Engineer: The target is a bacterial glycosyltransferase: MSNQVAAVVVTYNRKAILCQCLAAIHGQTRRPDRIIIMDNGSADGTYEELAAQGLLTADTVFVRFPRTGAPPGPSGRA

The starting nanobody, numbered sequentially along its chain, is: QVQLVESGGGLVQAGGSLRLSCAASERLSGNYLMGWFRQAPGKEREFVAAIVLGSGSSDYADSVKGRFTISRDNNKNTISLQMNSLKPEDTAVYYCAAFDLSYDDDYYGDEAHWGQGTQVTVSS

All structures and outcomes here are computed predictions, with no affinity measurements behind them.

The first mutant is F99W/D104Y/E111D, all in CDR3. How does it fare?

Analyst: The starting design has no reliable pose, so the old contacts are unknown. The mutant ranks better and becomes the parent. Trp99 rests against target Val63, Tyr104 grazes target Val61, and Asp111 has no consistent partner. The larger ring at 99 may help cover a hydrophobic patch, but no single swap can be credited.

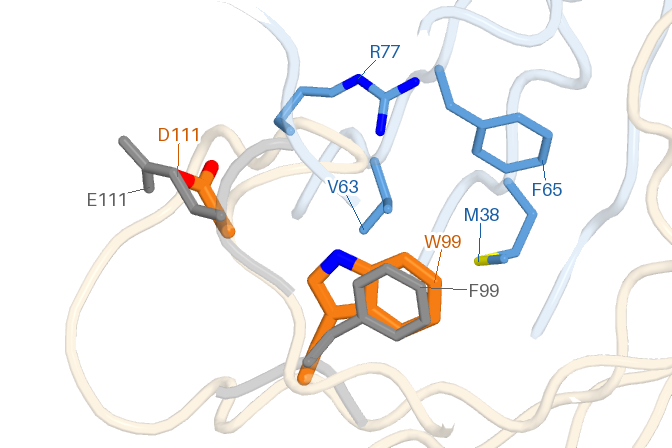
F99W/E111D near target Met38, Val63, Phe65 and Arg77, with old side chains gray, new ones orange and target residues blue. These views use one predicted model apiece and draw its polar contacts as dashes; the text counts only contacts that most of the models share.

Engineer: In CDR3, Asp106 forms a salt bridge with target Arg64, and Gly109 pairs with that arginine backbone to backbone. What about D106L/G109I?

Analyst: It ranks about the same, so the parent stays. Leu106 meets target Tyr47 and Phe62, and Ile109 meets target Phe65, while binder Phe47 loses its backbone hydrogen bond to target Asn40. New hydrophobic packing may roughly offset the lost polar contacts.

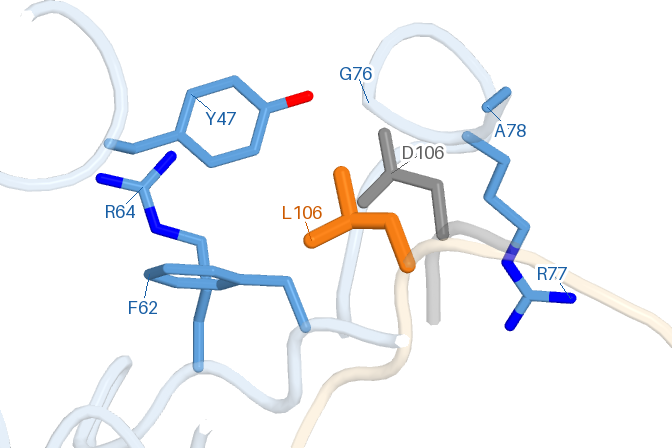
D106L with target Tyr47, Phe62 and Arg64.

Engineer: And N31R/Y107Q/Y108E? Asn31 in CDR1 brushes target Gln4 and Arg34. In CDR3, Tyr107 covers target Val61 and Val63 and pairs with the backbone of target Phe62 and Arg64, while Tyr108 leans on that arginine.

Analyst: The calculation disfavors it, and it is dropped. No dependable pose remains. Removing the tyrosine rings plausibly undermines packing along the target strand, though Arg31 might also repel target Arg34.

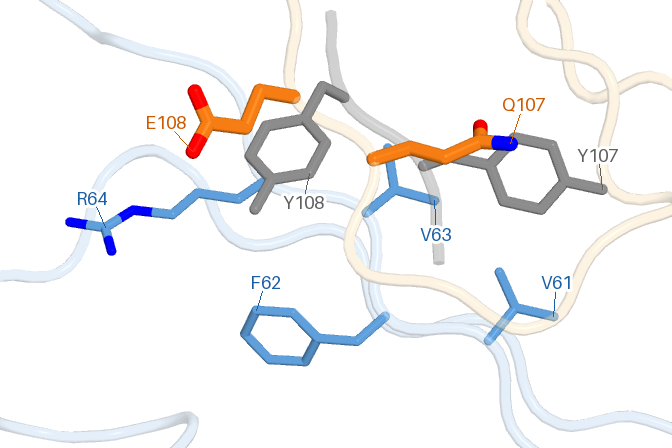
Y107Q/Y108E beside target Val61, Phe62, Val63 and Arg64.

Engineer: Asp110 in CDR3 has no lasting contact with the target. What does D110I do?

Analyst: It ranks worse, and the parent stands. The binder can no longer be placed with confidence, which the aspartate's contacts do not explain.

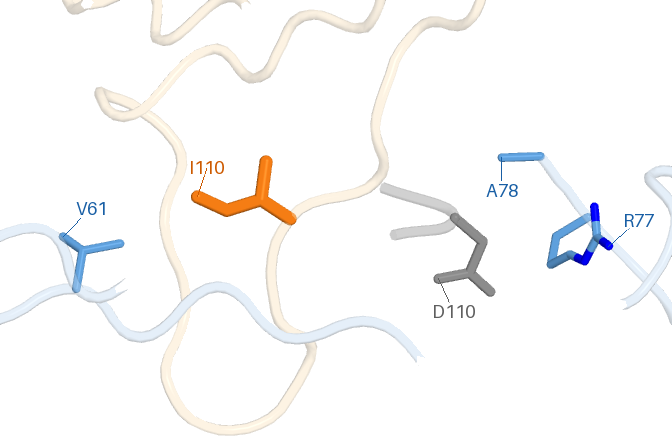
D110I laid onto the parent's pose, with target Val61, Arg77 and Ala78.

Engineer: How about D106F, replacing the aspartate that pairs with target Arg64?

Analyst: This swap is predicted to be advantageous and is carried forward. Phe106 nestles against target Tyr47, Phe62 and Arg64. A ring can pack with both aromatic neighbors and arginine, which apparently outweighs losing the salt bridge, binder Phe47's hydrogen bond to target Asn40, and binder Tyr108's contact with target Arg64.

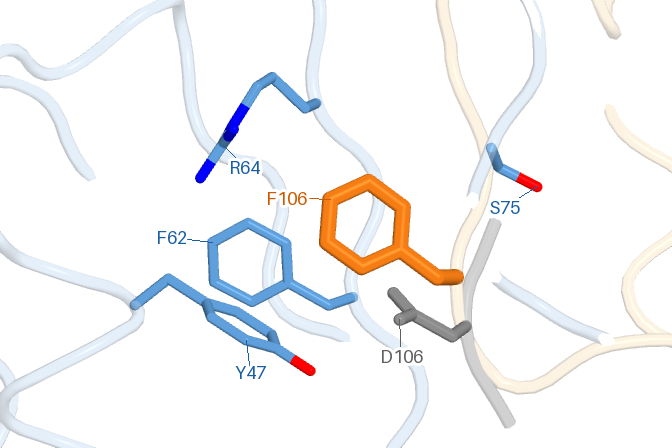
D106F among target Tyr47, Phe62, Arg64 and Ser75.

Engineer: In this parent, Asp110 skims target Pro71 and Pro72. What happens with D110E?

Analyst: The mutant ranks better and takes over as parent. Glu110 just reaches Arg67 in a target loop. The extra methylene may bring its negative charge closer to the arginine, although so light a contact makes that uncertain.

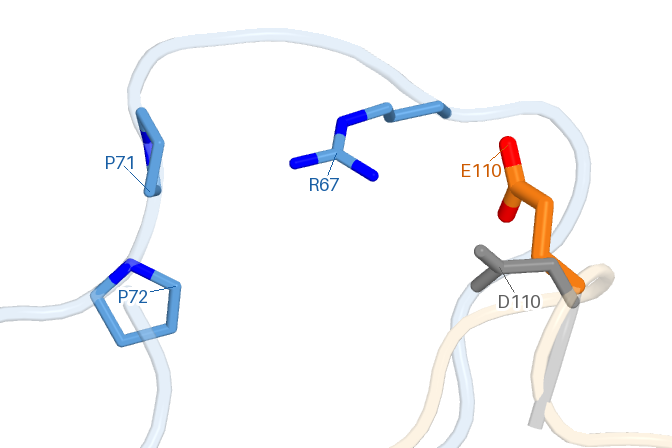
D110E with target Arg67, Pro71 and Pro72.

Engineer: Tyr104 in CDR3 now lies against target Arg77. How does Y104I compare?

Analyst: It is disfavored by the calculation, so Tyr104 stays. Ile104 only grazes target Val61. A branched aliphatic chain probably cannot replace the flat face that tyrosine offers the arginine.

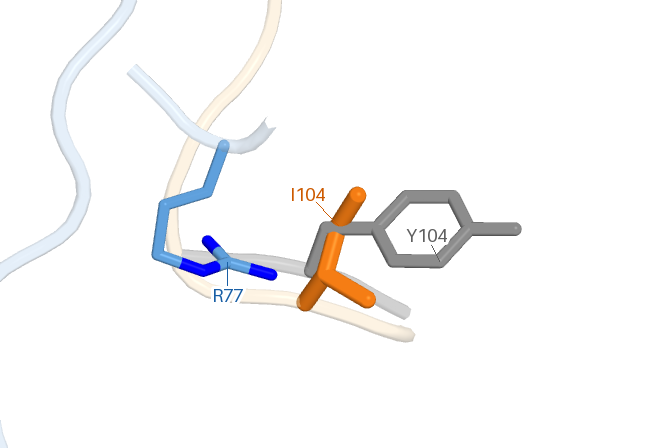
Y104I beside target Arg77.

Engineer: What about E110V, where the parent's glutamate lightly touches target Arg67?

Analyst: That is predicted to be severely damaging, and Glu110 is retained. Val110 finds no stable partner, and the binder shifts. Its Phe37, Arg45 and Val52 lose their packing with target Met38, Phe65 and Val8, respectively, while its Leu33 picks up target Met38. Together with D110I, this suggests that position 110 suits an acid over a branched hydrophobic residue.

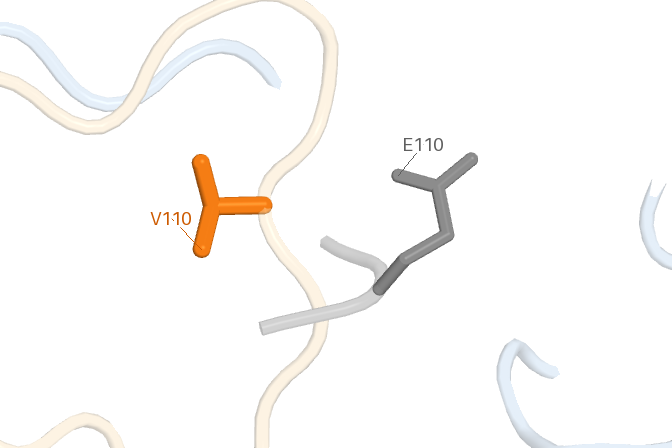
E110V with the parent laid onto the mutant's pose and no target residue near enough to draw.

Engineer: Binder Phe106 currently contacts target Tyr47, Phe62, Arg64 and Pro72. What does F106L give?

Analyst: A mutant that ranks worse and is set aside. Leu106 keeps those partners except Pro72. Elsewhere, contacts rearrange: binder Asn31 gains a hydrogen bond to target Arg34, and binder Val52 leaves target Val8. Leucine likely fills this site less completely than a ring does.

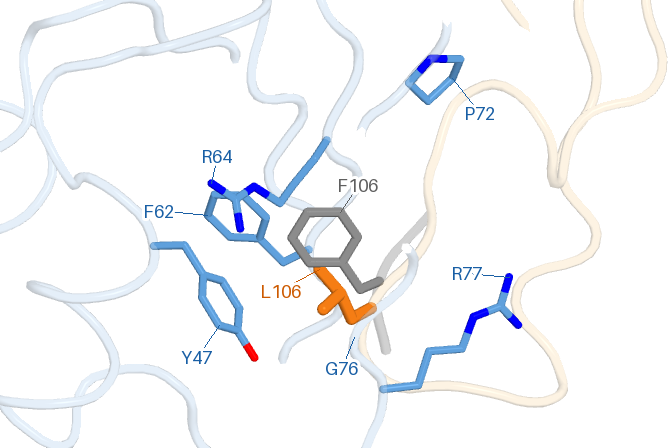
F106L among target Tyr47, Phe62, Arg64 and Pro72.

Engineer: Asp105 in CDR3 makes a main-chain hydrogen bond with target Phe62. And D105G?

Analyst: It ranks far worse, leaving the parent unchanged. Gly105 keeps that bond, yet the pose moves, and framework residues Phe37 and Arg45 come away from target Met38 and Phe65. The local contact does not account for this; perhaps glycine makes the loop too flexible.

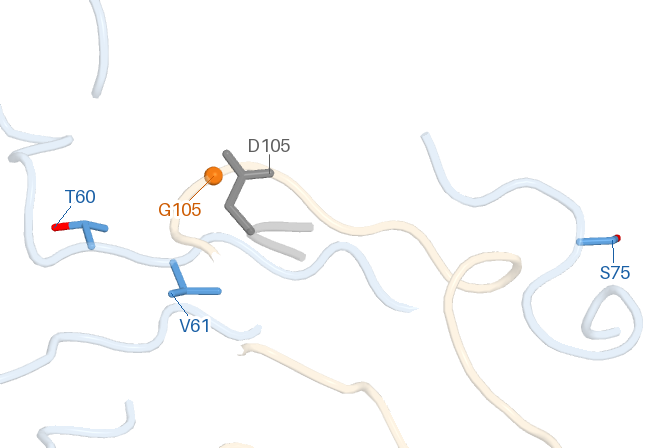
D105G near target Thr60, Val61 and Ser75.

Engineer: Consider S102Y/Y107R in CDR3. Ser102 brushes target Arg34, and Tyr107 still covers target Val61 and Val63 while bonding to that strand's backbone.

Analyst: The calculation strongly disfavors the pair, and neither is kept. In an altered pose, Tyr102 has no regular partner, and Arg107 lies against target Tyr47 without the former backbone bonds. Losing the ring over the valines is a plausible cause, but S102Y may contribute.

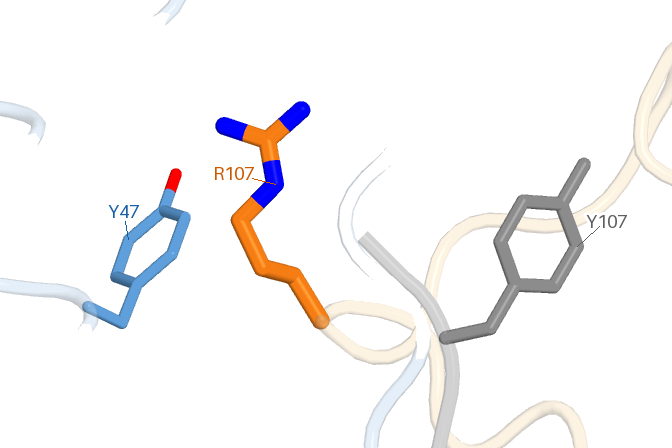
Y107R and target Tyr47, with the parent laid onto the mutant's pose.

Engineer: What of N31D/V52F? Asn31 in CDR1 skims target Gln4 and Arg34, and Val52 in CDR2 sits on target Val8 and Ile36.

Analyst: This mutant is favored by the calculation and becomes the parent. Asp31 forms a salt bridge with target Arg34, and Phe52 covers target Ala6 and Ile36. Binder Ser57 moves its hydrogen bond from the backbone of target Val8 to that of Ala6. Charge pairing and fuller hydrophobic coverage could each help, but their effects cannot be separated.

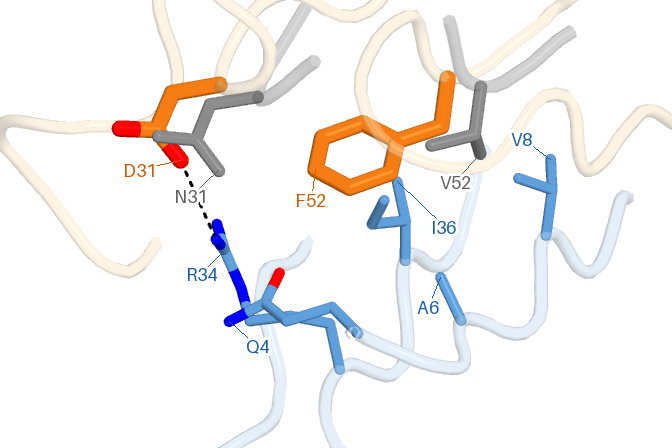
N31D/V52F with target Gln4, Ala6, Val8, Arg34 and Ile36.

Engineer: Binder Phe106 now touches target Tyr47, Phe62, Arg64, Pro72 and Arg77, with a backbone hydrogen bond to Arg77. How does F106W do?

Analyst: It ranks worse, so phenylalanine remains. Trp106 keeps target Tyr47 and Phe62 but trades the other partners for target Gly73 and Pro74. With leucine also falling short, the site seems to prefer phenylalanine's particular size and shape.

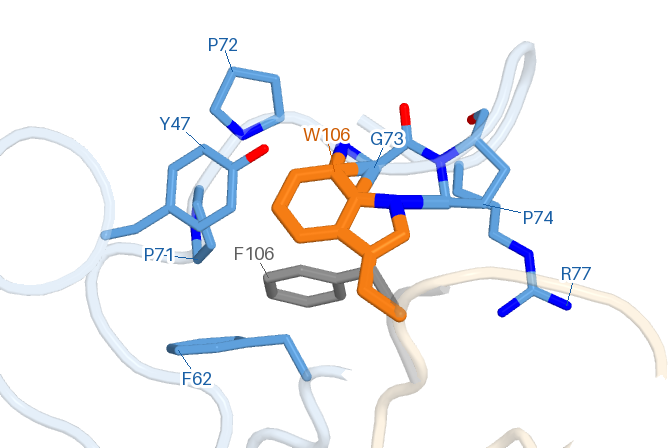
F106W among target Tyr47, Phe62, Pro72, Gly73, Pro74 and Arg77.

Engineer: Ser55 in CDR2 makes glancing contact with target Gln4 and Ala6. What about S55I?

Analyst: It is predicted to be tolerated, ranking about level, and the parent keeps serine. Ile55 sits more fully against the same residues, so extra packing here appears to add little.

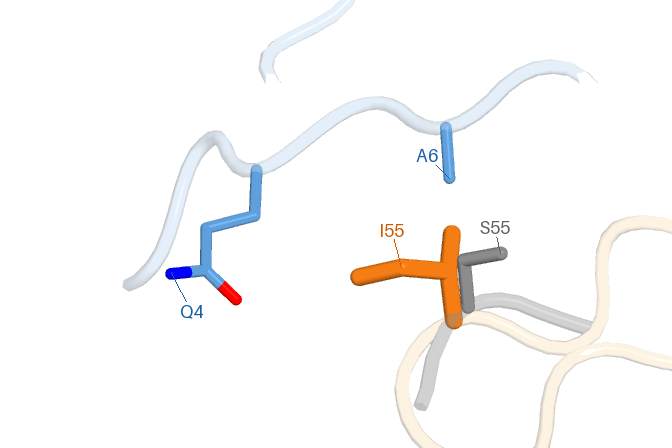
S55I beside target Gln4 and Ala6.

Engineer: And Y107V alone, replacing the ring over target Val61 and Val63?

Analyst: The swap is predicted to be damaging and is not adopted. Val107 preserves the backbone bonds with target Phe62 and Arg64 but loses the packing on the valines. Binder Tyr104 and Tyr108 also part from target Arg77 and Arg67. The ring therefore seems to matter beyond the backbone pairing, perhaps by steadying its neighbors too.

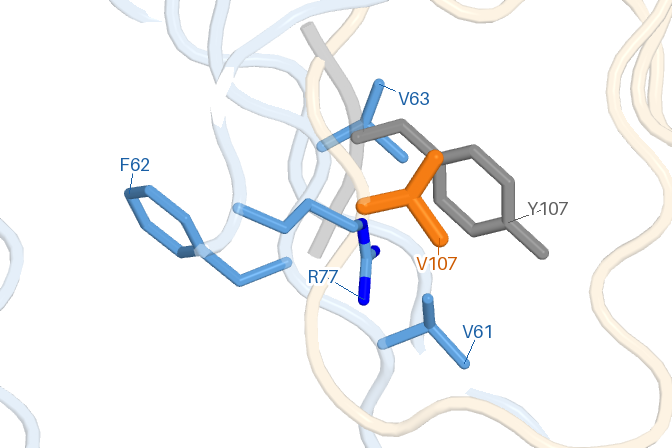
Y107V with target Val61, Phe62, Val63 and Arg77.

Engineer: How does L33F/G54R/D59L fare? Leu33 in CDR1 rests on target Ile36. In CDR2, Gly54 grazes target Ser2, while Asp59 lies against target Val8 and Val10 and hydrogen-bonds to the latter's backbone.

Analyst: It ranks far worse and is discarded. No trustworthy pose emerges. Leucine's side chain cannot make the aspartate's hydrogen bond, and the larger residues at 33 and 54 may crowd the interface, so any of these swaps could be responsible.

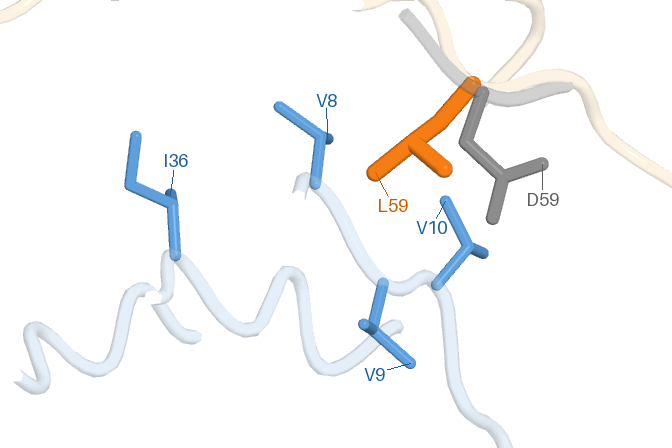
D59L laid onto the parent's pose, with target Val8, Val9, Val10 and Ile36.

Engineer: Which design is best overall?

Analyst: The one carrying N31D/V52F/F99W/D104Y/D106F/D110E/E111D. It ranks far better than the start, with moderate confidence in its predicted interface. Its sequence is: QVQLVESGGGLVQAGGSLRLSCAASERLSGDYLMGWFRQAPGKEREFVAAIFLGSGSSDYADSVKGRFTISRDNNKNTISLQMNSLKPEDTAVYYCAAWDLSYYDFYYGEDAHWGQGTQVTVSS

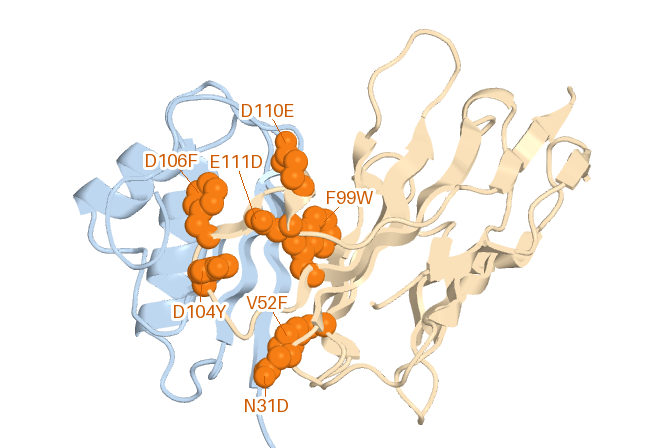
The whole final complex, with the target pale blue, the binder pale orange and side chains that differ from the start as orange spheres.

Engineer: What does this target want from a binder?

Analyst: The predictions favor a CDR3 whose backbone, at Asp105, Tyr107 and Gly109, pairs with the target strand at Phe62 and Arg64. Aromatic side chains surround that pairing: Phe106 against target Tyr47 and Phe62, Tyr107 over target Val61 and Val63, and Tyr104 on target Arg77. Single swaps support each of these. Binder Trp99 also covers target Val63, though its contribution is never isolated.

Acidic binder residues meet the target's arginines in the final model: Asp31 with Arg34, Asp62 with Arg14, Glu110 with Arg67 and Asp111 with Arg77. Of these, only position 110 is varied alone. Binder Leu33 and Phe52 cover target Ile36, binder Asp59 bonds to the backbone of target Val10, and framework residues Phe37, Arg45, Phe47 and Trp114 spread over the target's Met38 and Phe65 patch.

The predictions disfavor branched hydrophobic residues at binder positions 104, 107 and 110, glycine at 105, and leucine or tryptophan in place of Phe106. They also advise against changing Leu33, Gly54 and Asp59 together as in L33F/G54R/D59L, and show no gain from added bulk at 55.